Student: The target is a response regulator receiver domain-containing protein from Epilithonimonas, possibly just one domain of it: MSKKAILIFDINPSFRELLEVIFLESAYRVVLSDSSQDAVQQIDFHRPYVVLINTWLSGDNAFKIMHHIRQDLYFNNIPVILLGTNFNLAAIKNEVGADDYILQPLDIDELEYKMDRYSYEITI

The starting binder is a nanobody, numbered sequentially along its chain: QVQLVETGGGLVQPGGSLRLSCTASGFISNYRFMTWYRQAPGKQRELVAVIHSKSGASNYTDSVRGRFTISRDNTKNMVYLQMNSLKPEDTAVYYCNVFKAGSWGQGTQVTVSS

Co-folded model of the target and the binder:
């Protein structure tokens, strides 16, 4: 039995490591990345059910990552959820073309609901 | 609705220690996670430490790793944050939480100054 992979793009390693505790004993395993330049290659290698992108400041990193994903022949429909603290996160989600967003501080019920929802909607 | 109460804050010199305490409504063993956040003046509330209730696995932000320890005592129904080697940049209001974004206590002030 292998856990479902969640690929997380975040330049802040402390936050990513805290997420590993959150997903401990879950059906998911966390794969952490601090590089946007190889997003499609990382998706191809890890075959995640869902991608999380931490937007931190302005969402510019999210735009670059989404551009590469949505232009790819095979992975263009992979679910992407934005994480962030920005009040405008819903607008950023729509602008970059992500599937959903989660505001911090985290709500565990919301996180679990969205992970479960998107894990059933992937057809690869 | 979770009711959360934080205690144990105070004024301490750099290098000192404090132990924060947290109670939650109901039994803490029923929550999958217990966490500590902090909020410095003019900054956003940030997650500092997390403990998984069943496994006891814990982790921390890099700024506090090795200095802070999250723990729990199910028999006393308490969650703790042991804070050692305190620095001025640790000055903040500290909050416990169970990953419920709409349920916060009043927090407890920690002030580290000489």
């Amino acid at each position: 039995m292998s856990k479902k992979a969640i690929l997380i793009f975040d330049i802040n390693p402390s936050f990513r490591e805290l997420l590993e505790v959150i997903f401990l004993e879950s059906a998911y395993r966390v794969v952490l990345s601090d590089s946007s330049q190889d997003a499609v290659q990382q998706i191809d290698f890890h075959r995640p059910y869902v991608v999380l992108i931490n937007t931190w400041l302005s969402g510019d990193n999210a735009f670059k990552i989404m551009h590469h994903i949505r232009q790819d022949l095979y992975f263009n429909n992979i679910p992407v959820i934005l994480l962030g603290t920005n009040f405008n996160l819903a607008a950023i989600k729509n602008e970059v073309g992500a599937d959903d967003y989660i505001l911090q501080p985290l709500d565990i019920d919301e996180l679990e609901y969205k992970m479960d929802r998107y894990s059933y909607e992937i057809t690869i | 609705q979770v009711q959360l109460v934080e205690t144990g804050g105070g004024l301490v010199q750099p290098g000192g220690s404090l132990r924060l305490s947290c109670t939650a409504s109901g039994f803490i063993s029923n929550y999958r996670f217990m966490t500590w956040y902090r909020q410095a003046p003019g900054k956003q509330r940030e997650l500092v430490a997390v403990i998984h209730s069943k496994s006891g696995a814990s982790n921390y932000t890099d700024s506090v790793r090795g200095r802070f320890t999250i723990s729990r005592d199910n028999t006393k129904n308490m969650v703790y944050l042991q804070m050692n080697s305190l620095k001025p940049e640790d000055t903040a209001v500290y909050y416990c939480n169970v990953f419920k974004a709409g349920s916060w206590g009043q927090g407890t002030q920690v002030t580290v100054s000489s």

How does it sit?

Tutor: All structures and binding outcomes here are computational estimates, with nothing measured. The binder's F33, L47, V50 and F99 cover a hydrophobic patch formed by the target's L18, V21, I22, L106 and I108. Around it, binder residues R32, R65 and K100 form salt bridges with target residues E112, E17 and D109, respectively, and the binder's H52 hydrogen-bonds to the target's L24 backbone.

Student: What does A57->I + A101->S do to the binder?

Tutor: A57, in CDR2, grazes the target's V21 and L24, while A101, in CDR3, lies at the edge of its P105, L106 and D107. Computed binding goes down sharply, and the mutant has no reliable placement. Either larger side chain might be a poor fit here, but the pair cannot tell us which. We keep the starting sequence.

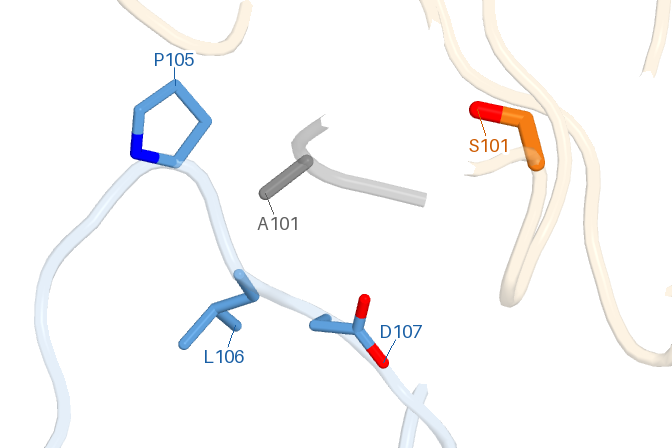
A101->S overlaid on the earlier pose near target P105, L106 and D107, with the old side chain gray, the new one orange and target residues blue. Only one of the repeated predictions is pictured each time, with dashes for its possible hydrogen bonds; the text follows the consensus of the predictions, so the two can differ.

Student: And A57->V + F99->S?

Tutor: A57 has only those light contacts, but F99 in CDR3 rests against the target's I22, L106 and I108 and shares a backbone hydrogen bond with I108. The modelled interface improves, making this the parent sequence. The pose shifts: V57 meets the target's L24, S99 has no lasting contact, and the binder's R32 and V50 reach I22, while its Y37, Q44 and N59 lose contacts. Removing the ring may let the binder settle differently, though valine could also be responsible.

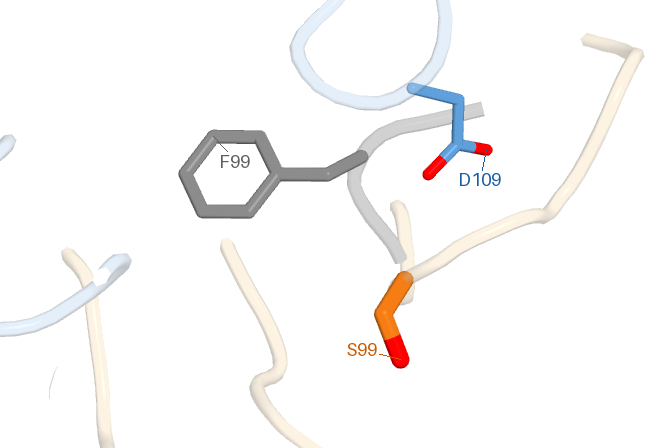
F99->S near target D109, with the old binder overlaid on the new pose.

Student: How about R32->W + S55->Y?

Tutor: R32, in CDR1, hydrogen-bonds to the target's I22 backbone, lies against S26 and pairs with E112. S55, in CDR2, just brushes L24. Predicted binding is much weaker, with no dependable pose, so the parent sequence stays. Tryptophan cannot replace the salt bridge, a plausible cause, although the bulky tyrosine may contribute.

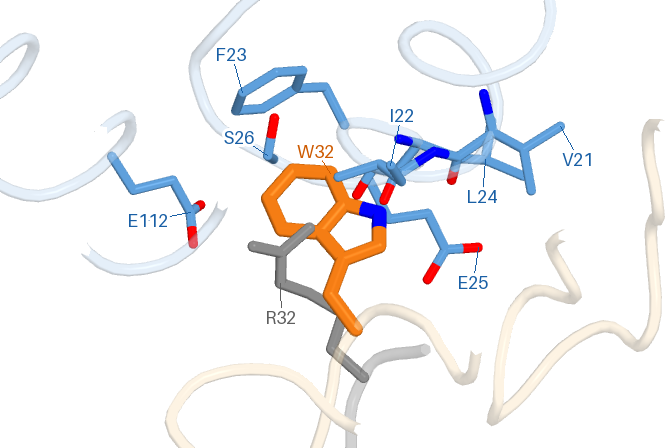
R32->W overlaid on the earlier pose, beside target V21 through S26 and E112.

Student: What happens with K54->R + K100->L?

Tutor: K54 in CDR2 forms a salt bridge with the target's E25, and K100 in CDR3 now only skims D109. The pair is predicted to be harmless but no real gain, and is not kept. R54 preserves the bridge, while L100 hydrogen-bonds to D109 through its backbone, which needs no charged side chain.

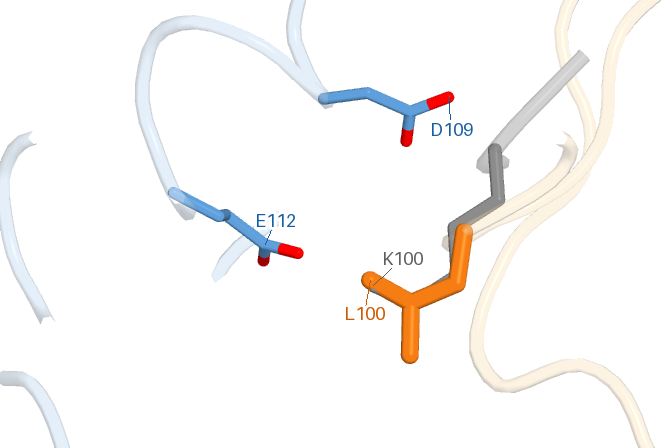
K100->L beside target D109 and E112.

Student: What about F33->S + S99->T?

Tutor: F33, in CDR1, sits against the target's I22 and I108, whereas S99 has no regular partner. The modelled interface deteriorates badly, leaving the binder's position uncertain, and both changes are dropped. A small polar serine probably covers those isoleucines poorly, but threonine's part is unresolved.

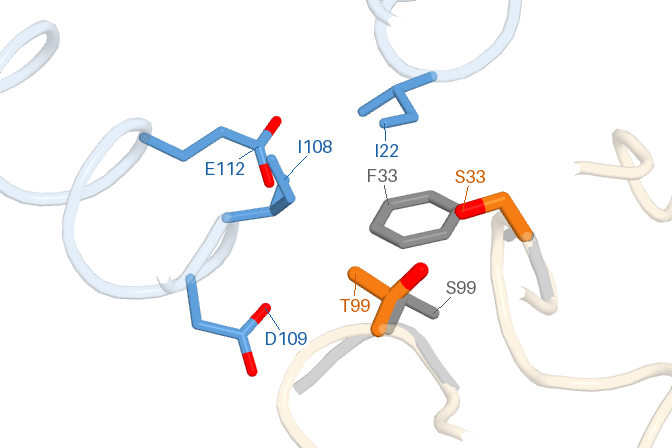
F33->S + S99->T overlaid on the earlier pose, near target I22, I108, D109 and E112.

Student: And F33->R + K100->D?

Tutor: These replace the same ring on the isoleucines and the lysine near the target's D109. Computed binding falls steeply, no trustworthy pose emerges, and the parent sequence stands. Arginine would bring charge onto a hydrophobic patch, and aspartate would face an acidic stretch. Either could be costly.

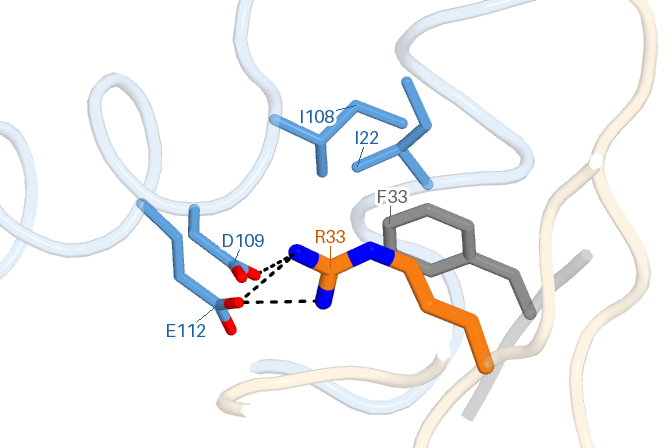
F33->R near target I22, I108, D109 and E112.

Student: What does A101->R do alone?

Tutor: In the parent sequence, A101 makes only glancing contact with the target's D109. The change is predicted to be very harmful and is discarded. The mutant cannot be placed with confidence, so contacts offer no explanation. Perhaps arginine is too large here; a nearby acid evidently does not guarantee a gain.

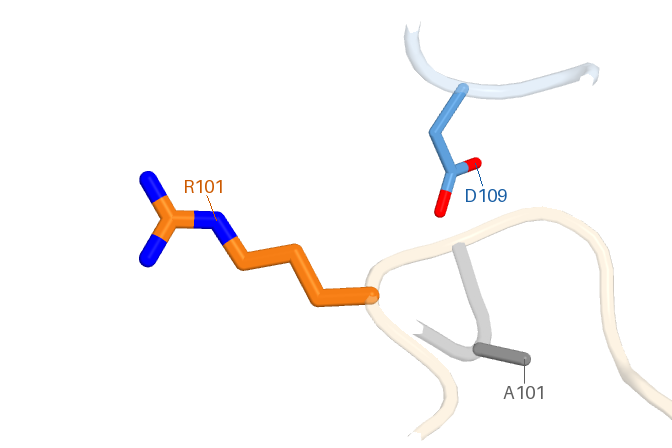
A101->R beside target D109.

Student: How does I51->L fare?

Tutor: I51, in CDR2, is only marginally in contact with the target's V21. Computed binding holds about level, so I51 stays. Leucine has no consistent contact, suggesting that this position contributes little directly. Elsewhere, the binder's Q44 meets the target's T85, and its D62 comes near the like-charged E17.

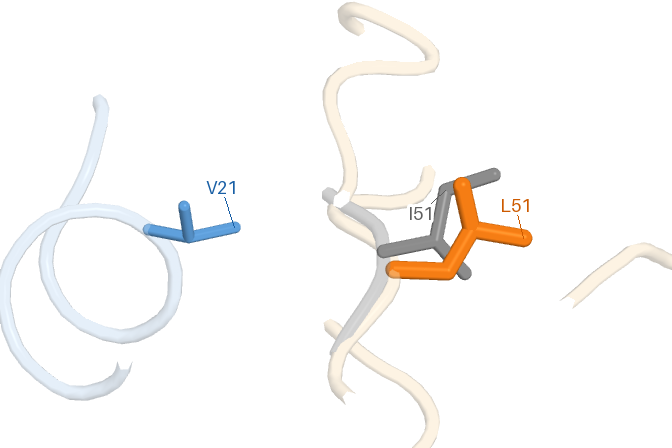
I51->L near target V21.

Student: And S99->Y?

Tutor: S99 has no stable contact to give up. Predicted binding is weaker, and serine is retained. Tyrosine lies against the target's E112 and hydrogen-bonds to it, but the binder's V50 loses I22. The ring may disturb the seating, or compete with the binder's R32 for E112, by more than its new bond repays.

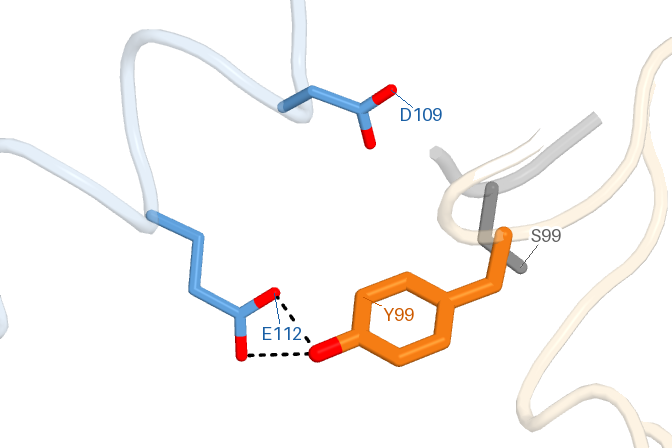
S99->Y beside target D109 and E112.

Student: What about F33->L?

Tutor: This again replaces the ring against the target's I22 and I108. Computed binding goes up, and the mutant becomes the parent sequence. L33 keeps I22, the binder's R32 adds a hydrogen bond to the L24 backbone, and V57 reaches V21. The binder's V50 trades L18, V21 and I22 for I108. A smaller side chain that is still hydrophobic seems to let its neighbors settle more favorably.

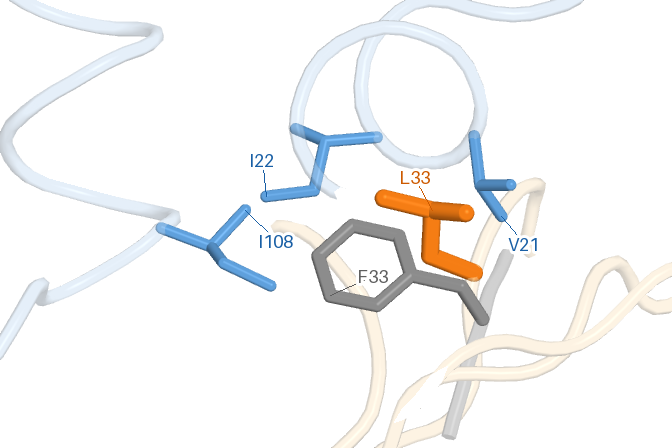
F33->L near target V21, I22 and I108.

Student: What comes of T35->L + K100->R?

Tutor: T35, in CDR1, grazes the target's I108, and K100's backbone hydrogen-bonds to D109. The modelled interface is about as good as before, and neither change is adopted. L35 nestles against I108, and R100 forms salt bridges with E112 and D116. However, the binder's V50 swaps I108 for V21, and its D62 loses a hydrogen bond to the target's S14, so gains and losses may cancel.

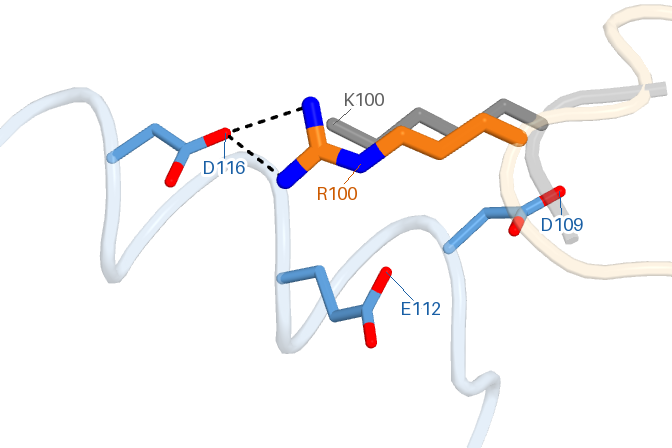
K100->R beside target D109, E112 and D116.

Student: And R32->S?

Tutor: R32 now hydrogen-bonds to the target's I22 and L24 backbones, besides contacting S26 and bridging to E112. Predicted binding is far weaker, so arginine stays. Serine holds none of those partners. The binder's H52 also loses its bond to L24, and V50 loses I108, although L33 picks it up. This single change suggests that arginine's reach, charge and hydrogen-bond donors anchor the surrounding interface.

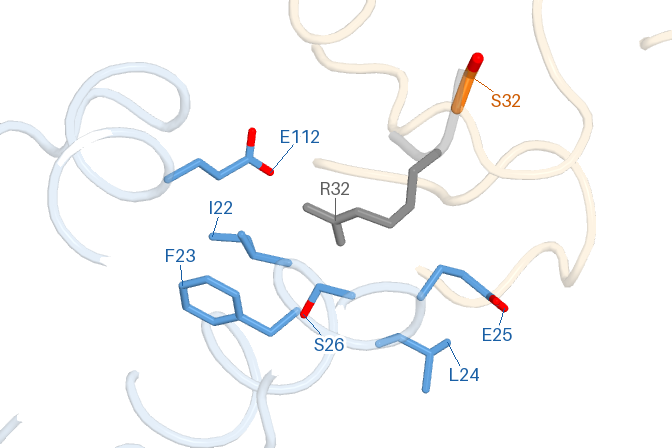
R32->S near target I22 through S26 and E112.

Student: What does K54->R do by itself?

Tutor: In the current parent sequence, K54 hardly reaches the target's E25. The change is predicted to be helpful and is carried forward. R54 makes a salt bridge with E25, while the binder's V50 takes over the V21 contact from V57. Earlier, lysine already made that bridge, which may explain why arginine showed no benefit, though K100->L accompanied it then.

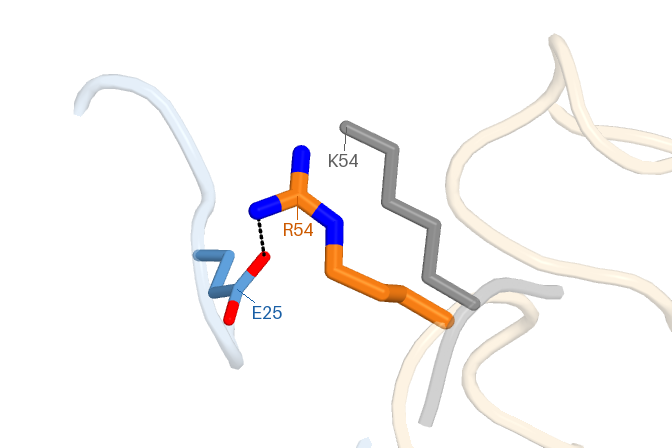
K54->R beside target E25.

Student: How about R32->Q + L33->E?

Tutor: R32 has its backbone bonds and its bridge to the target's E112, and L33 lies against I22 and I108. The modelled interface deteriorates severely, with no convincing pose, so we keep the parent sequence. Glutamine gives up the positive charge, and glutamate puts a negative one on hydrophobic surface. Both fit the earlier pattern, but their shares cannot be separated.

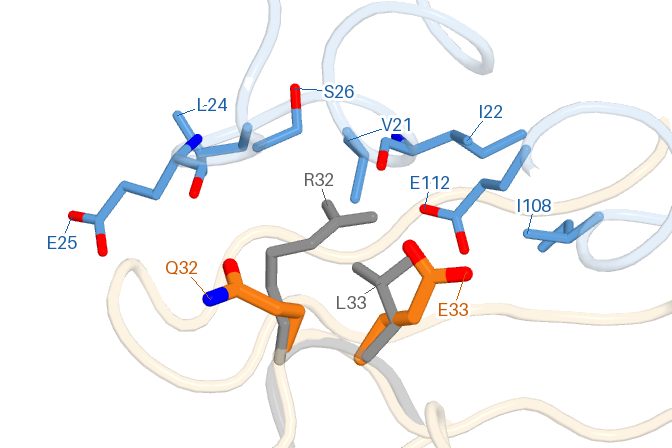
R32->Q + L33->E overlaid on the earlier pose, near target V21, I22, L24, E25, S26, I108 and E112.

Student: And S58->P?

Tutor: S58, in CDR2, lightly brushes the target's V21. Computed binding is essentially unchanged, and serine remains. Proline makes the same faint contact, so the backbone apparently tolerates its rigidity without benefiting.

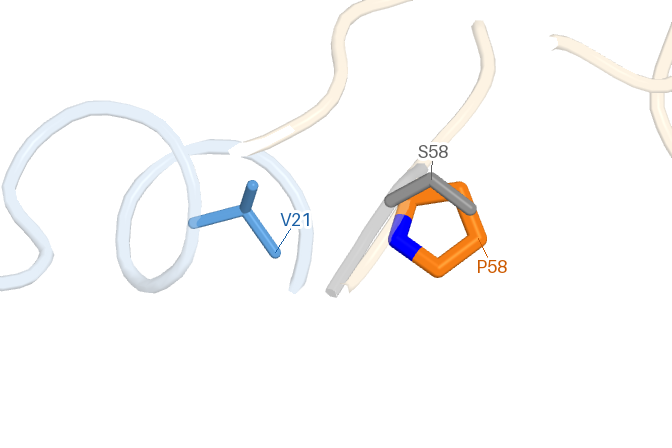
S58->P near target V21.

Student: What happens with S55->T + A101->S?

Tutor: S55 skims the target's L24, and A101 has no persistent contact. Predicted binding is stronger, and both changes join the parent sequence. T55 only grazes L24 and E25, and S101 has no steady partner, so the contacts explain little and neither change can take the credit. A101->S also appeared with A57->I, so that earlier loss may reflect the isoleucine or the different surrounding sequence.

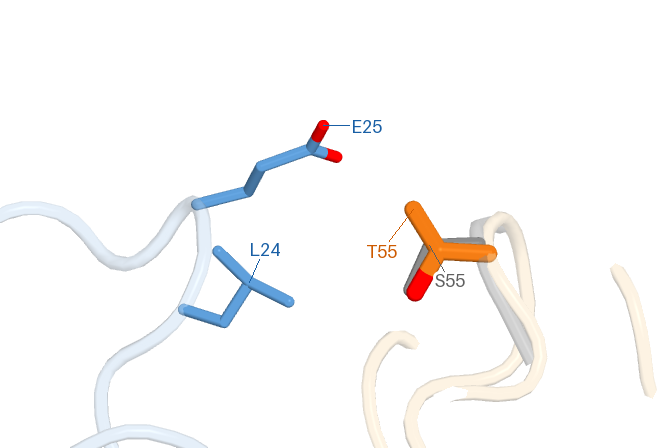
S55->T beside target L24 and E25.

Student: Which design comes out best overall?

Tutor: The one carrying F33->L + K54->R + S55->T + A57->V + F99->S + A101->S. Its predicted binding is far stronger than the starting design's, and its interface is modelled with confidence.

Its sequence is: QVQLVETGGGLVQPGGSLRLSCTASGFISNYRLMTWYRQAPGKQRELVAVIHSRTGVSNYTDSVRGRFTISRDNTKNMVYLQMNSLKPEDTAVYYCNVSKSGSWGQGTQVTVSS

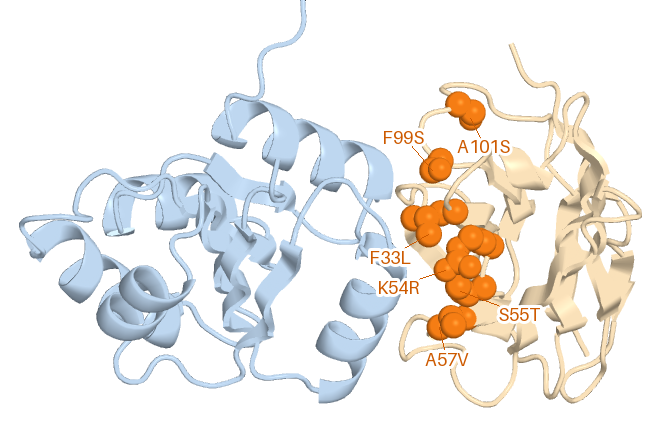
The whole final complex, with the target pale blue, the binder pale orange and side chains that differ from the start as orange spheres.

Student: So what does this target want from a binder?

Tutor: The predictions favor moderately sized hydrophobic side chains over the target's L18, V21, I22, L24 and I108, supplied by the binder's L33, L47, V50 and V57. At the rim, they favor arginine at binder position 32, linking the target's E112 with its I22 and L24 backbones, and at 54, facing E25. Hydrogen bonds complete the fit, from the binder's H52, N59 and Y37 to the target's L24, E17 and I108 backbones, from D62 to S14, and from the K100 backbone to D109.

They argue against replacing R32, or putting tyrosine at binder position 99 or arginine at 101, where small residues fare well. Polar or charged residues at 33 and aspartate at 100 also look unfavorable, though they appear only in paired changes. Extra contacts alone do not ensure stronger predicted binding, since they can come at the expense of existing ones.